# Substitutions in a nanobody against a Bacteroidota PIN domain-containing protein

The nanobody covers a largely helical surface of its target, a PIN domain-containing protein from Bacteroidota. Aliphatic side chains make up much of this surface, with charged and polar residues among them.

Target sequence: MAFKVFCDANFLLDLTLKRAAFSDVSIVMQAAINRDIEACTTPAILHIASYFLAKAHNSATAKAIIRALLNDVTIIDCSHATAVVAVNSAITDVEDALQYYSALAHNVDYFISGDAGLKKVALPQLPVLTAKALLPLLP

Starting nanobody: QVQLQESGGGLVQPGGSLRLSCAASGDISRFIFMGWYRQSPGKQRELVATITVDGLIYHVYSVKGRFTISRENAKNAWYLQMNSLKPEDTGVYYCHAYTLFVPESWGQGTQVTVSS

The two are predicted to dock like this:
Amino acid sequence: MAFKVFCDANFLLDLTLKRAAFSDVSIVMQAAINRDIEACTTPAILHIASYFLAKAHNSATAKAIIRALLNDVTIIDCSHATAVVAVNSAITDVEDALQYYSALAHNVDYFISGDAGLKKVALPQLPVLTAKALLPLLP
Amino acid sequence: QVQLQESGGGLVQPGGSLRLSCAASGDISRFIFMGWYRQSPGKQRELVATITVDGLIYHVYSVKGRFTISRENAKNAWYLQMNSLKPEDTGVYYCHAYTLFVPESWGQGTQVTVSS
Repeated sequence: MAFKVFCDANFLLDLTLKRAAFSDVSIVMQAAINRDIEACTTPAILHIASYFLAKAHNSATAKAIIRALLNDVTIIDCSHATAVVAVNSAITDVEDALQYYSALAHNVDYFISGDAGLKKVALPQLPVLTAKALLPLLP
Repeated sequence: QVQLQESGGGLVQPGGSLRLSCAASGDISRFIFMGWYRQSPGKQRELVATITVDGLIYHVYSVKGRFTISRENAKNAWYLQMNSLKPEDTGVYYCHAYTLFVPESWGQGTQVTVSS
């Protein structure tokens, strides 16, 4: 069963900068490579990740890493209608609201984030999990 | 699993040249970029040069115009041509390969000594 997950900026940076959660996020991404799950993110998250990758390396290397990510992580859009719904939601942080409601509009099954505030206000149909918490649910 | 093996280090006079080679074995299909780092005595390991699998090249400012990174796809190898060597280029040079979904690969290092 191929369910769909949303990858936030910390997920992508843990993977690409080999940070402390690398082992967890790499397992999730291996499932996406194998097409056992679908992984997605937004242009805004990709922008944030590319900024930090360029600081850690350089622009050419960051571009090469982003190109490799896009082989296995798809980009979902945020429509005007979705943005209006998001900013009128219970989610206080506008960026979190835009990402969460974009994921919701694209039938994402799990939102991967360590943000406890977002988890607290998450809707039942789109739960917020850490990458570690997601591991037992992988096919 | 990828294994990297450096060669080409040694002792050279200021103004001289060396060519470092890195040979990769194992599954190289997932390389995104490869490069060279160096560690001078008493300093942290620092980037020297990178080359992406699609050929984009970066050299740090201190070596620009003197060092040239290149790769040879048929041999799964990349090189660092080091010209106009200075005493401050002395250090251990490490080849490096980056893959997205596994830990990065490093060589064991090769000593470059530029004696004044």

All structures and binding effects described here are computed estimates, and confirming them would take experiments. Numbering is sequential along each chain and follows no antibody scheme. Every substitution is in the binder, and each variant is built on and compared with the incumbent, the best design so far.

## Tryptophan in place of Phe33 and valine in place of Leu56

When both substitutions enter the binder, predicted affinity falls. Phe33 in CDR1 rests on target Thr61 and Ile65, and Leu56 in CDR2 on target Ala60. The variant has no reliable modelled pose, so neither the larger ring nor the shorter chain can be singled out.

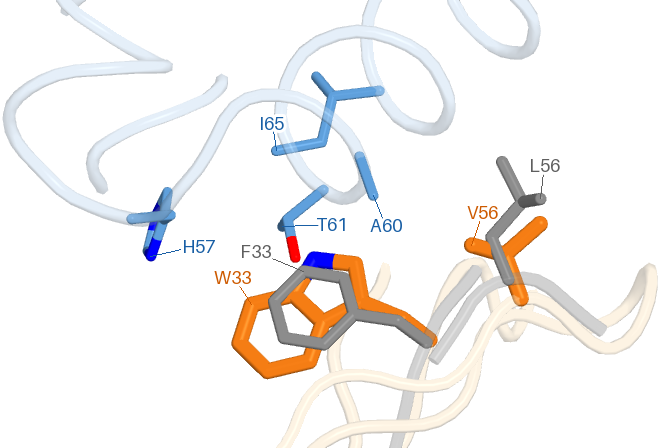
Tryptophan in place of Phe33 and valine in place of Leu56, with old side chains gray, new ones orange, and target His57, Ala60, Thr61 and Ile65 blue. The close-ups each come from a single predicted structure, whose polar contacts are dashed; the discussion ignores those that don't recur across predictions.

## Isoleucine in place of Asp54

The expected effect of isoleucine here on affinity is detrimental. Asp54 in CDR2 forms a salt bridge with target Arg67, which a hydrocarbon side chain cannot reproduce. Without a dependable pose, however, the cause remains uncertain.

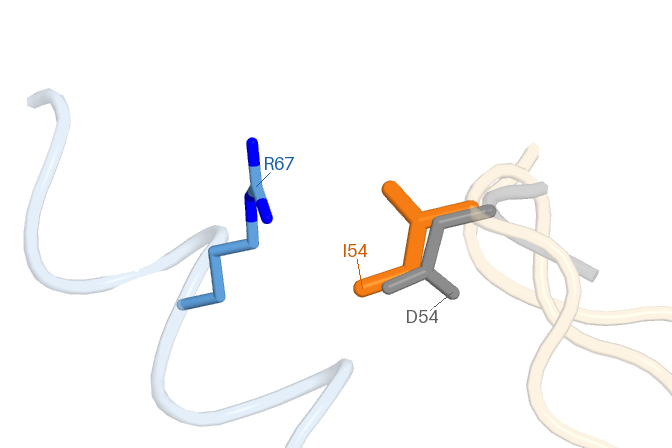
Isoleucine in place of Asp54, with target Arg67.

## Lysine in place of Tyr98

If lysine is introduced, binding is predicted to suffer. Tyr98 in CDR3 hydrogen-bonds to the backbone of target Thr16 and lies against target Lys18 and Ile65. The variant cannot be placed confidently, but losing the ring and bringing a positive charge near Lys18 are plausible costs.

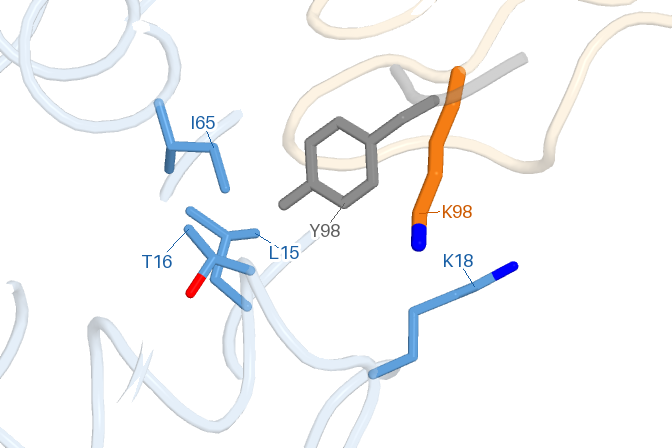
Lysine in place of Tyr98, with target Leu15, Thr16, Lys18 and Ile65.

## Tryptophan in place of Tyr98

For tryptophan at this position, the computed verdict is a loss, again without a trustworthy pose. Aromatic character alone seems insufficient: the indole is bulkier than tyrosine and may be unable to reproduce its hydrogen bond to target Thr16.

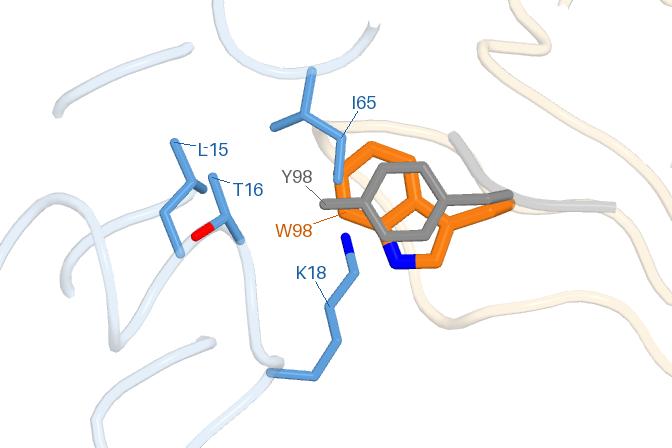
Tryptophan in place of Tyr98, with target Leu15, Thr16, Lys18 and Ile65.

## Proline in place of Asp54

Proline is expected to make the nanobody bind about as well as before, and the incumbent stays. The salt bridge gives way to a glancing contact with target Arg67, so it appears dispensable. The contacts do not explain why proline is tolerated where isoleucine is not.

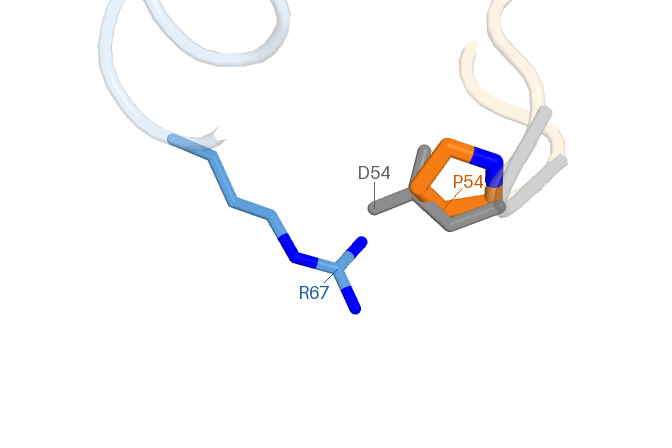
Proline in place of Asp54, with target Arg67.

## Tyrosine in place of Phe101

With tyrosine at this CDR3 position, predicted affinity rises greatly, and the variant becomes the incumbent. The ring keeps its contacts with target Leu15, Met29 and Ile33, while the added hydroxyl hydrogen-bonds to target Asp72. Tyrosine probably suits the site because it serves both a hydrophobic patch and the neighboring carboxylate.

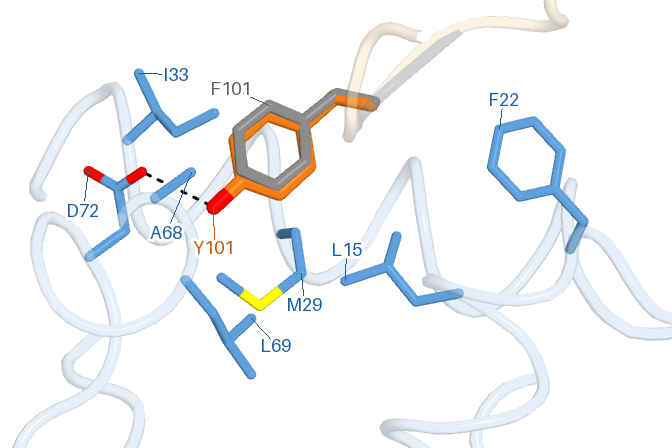
Tyrosine in place of Phe101, with target Leu15, Met29, Ile33 and Asp72.

## Arginine in place of Leu100 and leucine in place of Val102

The computed effect of this CDR3 pair is strongly detrimental. Arg100 forms a salt bridge with target Asp72 but gives up leucine's packing against target Leu15, Ala68 and Leu69 and its backbone hydrogen bond to target Lys18. Leu102 retains valine's backbone bond to Lys18. Elsewhere, binder Arg30 gains a hydrogen bond to target Gln30, and binder Tyr101 reaches target Leu69. The losses at position 100 may outweigh these additions, although neither substitution is isolated.

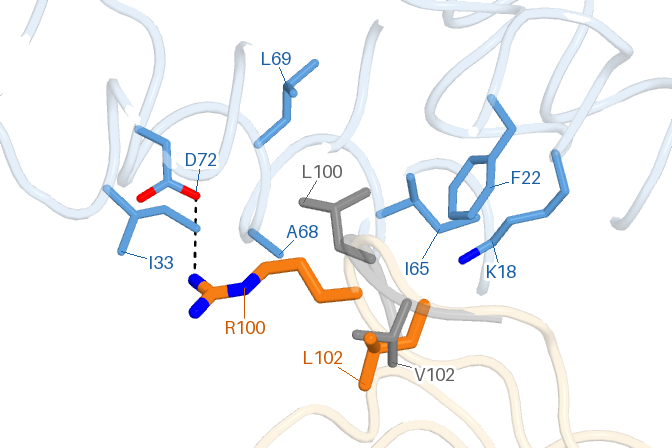
Arginine in place of Leu100 and leucine in place of Val102, with target Lys18, Ala68, Leu69 and Asp72.

## Tryptophan in place of Phe33 and serine in place of Tyr98

If these substitutions are made together, severe impairment of binding is predicted. Both original rings contact target Ile65, and serine is probably too short to replace tyrosine's hydrogen bond to target Thr16. No reliable pose emerges, and their separate effects are unknown.

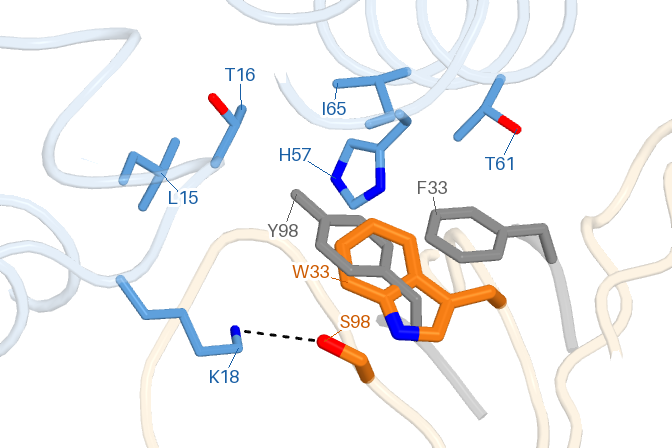
Tryptophan in place of Phe33 and serine in place of Tyr98, with target Thr16, Lys18, Thr61 and Ile65.

## Alanine in place of Tyr101

The modelled verdict on alanine is a large loss. Ring packing against target Leu15, Met29 and Ile33 and the hydrogen bond to target Asp72 give way to faint contacts, and binder Leu100 loses touch with target Ala68. A methyl group presumably leaves this patch unfilled.

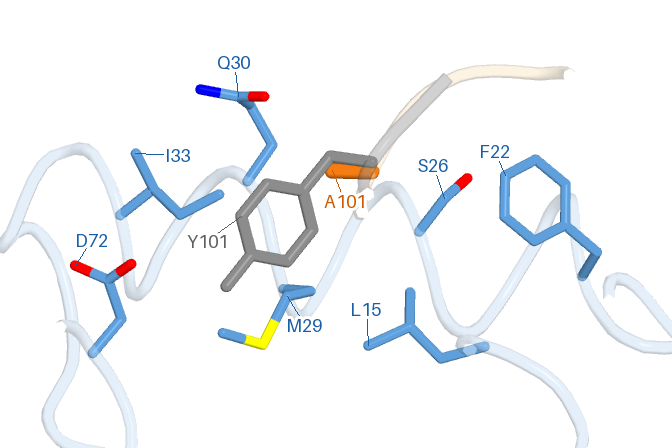
Alanine in place of Tyr101, with target Leu15, Met29, Ile33 and Asp72.

## Aspartate in place of Glu104

Aspartate is predicted to make the nanobody bind better, and it joins the incumbent. Glu104 in CDR3 merely lies against target Lys18, whereas Asp104 forms a salt bridge with it. Since the charge is unchanged, the shorter side chain probably positions its carboxylate more favorably.

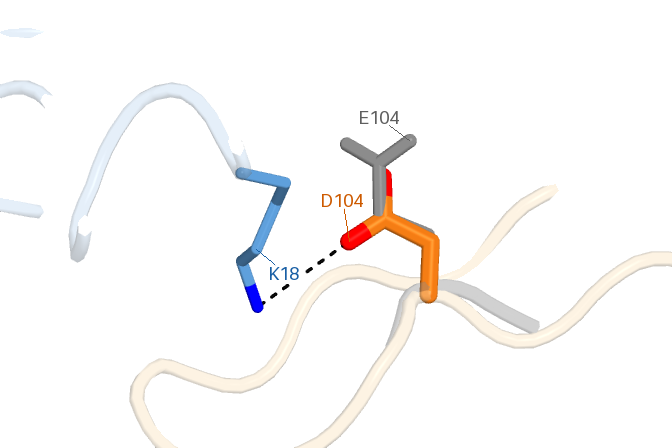
Aspartate in place of Glu104, with target Lys18.

## Methionine in place of Thr52

When methionine occupies this CDR2 position, predicted affinity holds, and the incumbent stands. Threonine's contact with target Ala64 is exchanged for contacts with target Ala60 and Thr61, while binder Leu56 loses its contact with Ala60. The longer chain seems only to redistribute the packing.

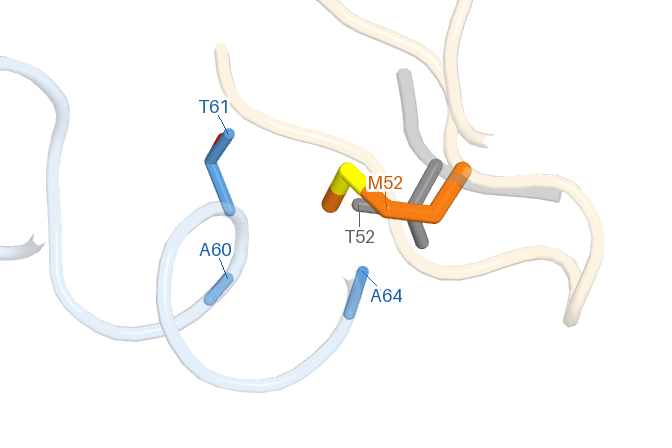
Methionine in place of Thr52, with target Ala60, Thr61 and Ala64.

## Aspartate in place of Leu100

The expected effect of aspartate here is highly unfavorable. Leucine's contacts with target Leu15, Thr16, Ala68 and Leu69 disappear, and the new carboxylate sits near target Asp72. Charge repulsion probably compounds the loss of hydrophobic packing.

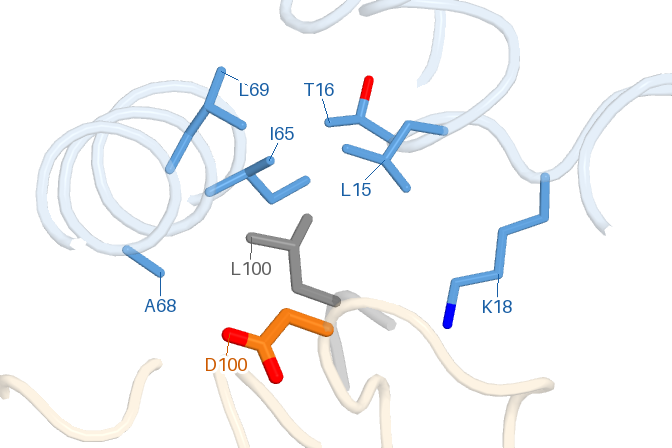
Aspartate in place of Leu100, with target Leu15, Thr16, Ala68 and Leu69.

## Serine in place of Tyr58 and glutamate in place of Thr99

If both are introduced, binding is predicted to improve, and the pair passes into the incumbent. Ser58 in CDR2 only grazes target Asn58, against which the tyrosine rests, while Glu99 in CDR3 keeps threonine's backbone hydrogen bond to target Lys18. Binder Thr50 now hydrogen-bonds to Asn58 and meets target Thr61, and binder Phe33 reaches target His57, although binder Tyr101 loses its packing against target Asp72.

Removing the ring may let neighboring residues approach the target, and glutamate may complement the charge of Lys18, but neither substitution can be credited alone.

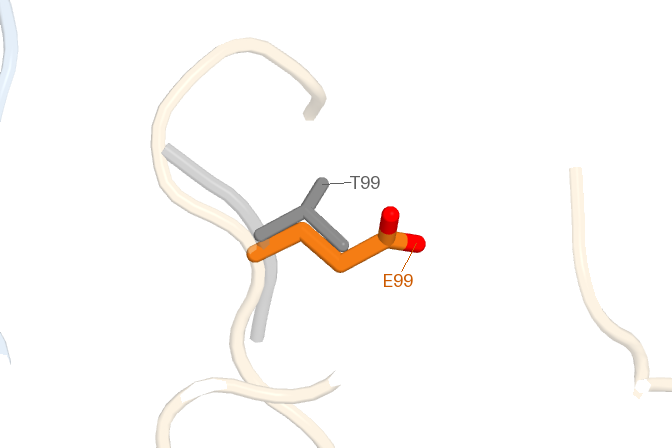
Glutamate in place of Thr99, with no target residue near enough to be drawn.

## Histidine in place of Leu100

For histidine, the computed verdict is a loss. It retains contact with target Ala68 and Leu69 but not Leu15. Binder Ile32 also parts from Ala68, while binder Tyr101 regains packing against target Asp72. A flat, polar ring probably fits this hydrophobic site less well than leucine.

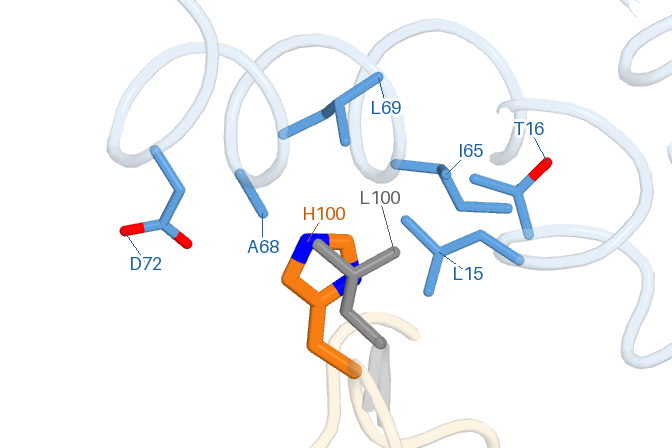
Histidine in place of Leu100, with target Leu15, Ala68, Leu69 and Asp72.

## Asparagine in place of Asp54 and phenylalanine in place of Tyr98

Together, these substitutions are expected to make the nanobody bind worse. Asn54 replaces the salt bridge to target Arg67 with a hydrogen bond. Phe98 preserves the packing against target Thr16, Lys18 and Ile65 but loses the bond to the Thr16 backbone. The earlier tolerance of proline at position 54 suggests that the missing hydroxyl matters, though this variant cannot separate the two effects.

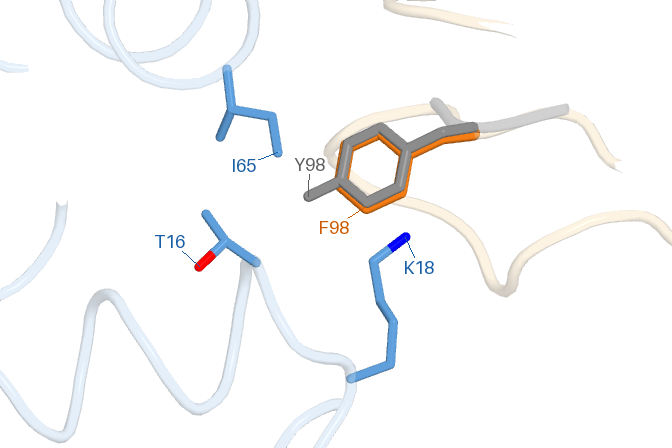
Phenylalanine in place of Tyr98, with target Thr16, Lys18 and Ile65.

## The resulting design and what the target favors

The best design carries serine in place of Tyr58, glutamate in place of Thr99, tyrosine in place of Phe101 and aspartate in place of Glu104. Its interface is confidently modelled, and it is predicted to bind far better than the starting nanobody.

Final nanobody: QVQLQESGGGLVQPGGSLRLSCAASGDISRFIFMGWYRQSPGKQRELVATITVDGLISHVYSVKGRFTISRENAKNAWYLQMNSLKPEDTGVYYCHAYELYVPDSWGQGTQVTVSS

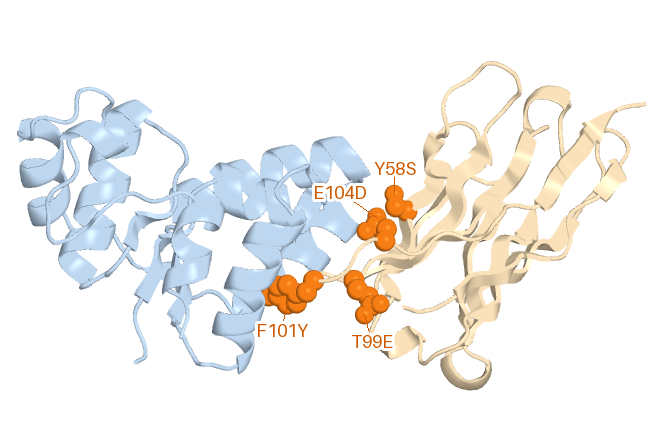
The final complex, with the target pale blue, the binder pale orange and side chains that differ from the start as orange spheres.

The predictions place the greatest demands on CDR3. They favor tyrosine at binder position 101, joining the target's Leu15, Met29 and Ile33 patch to Asp72; leucine at 100, against target Leu15, Ala68 and Leu69; and tyrosine at 98, bonded to the target's Thr16 backbone. Target Lys18 is best served by aspartate at 104, alongside backbone hydrogen bonds from positions 99 and 102.

In CDR1, Ile32 and Phe33 supply hydrophobic cover around target Ile65. CDR2 appears more permissive, accepting methionine at 52 and proline at 54, while serine at 58 is favored in combination with glutamate at 99. The predictions argue against charged or polar residues at 100, a small side chain at 101, lysine or tryptophan at 98, and isoleucine at 54.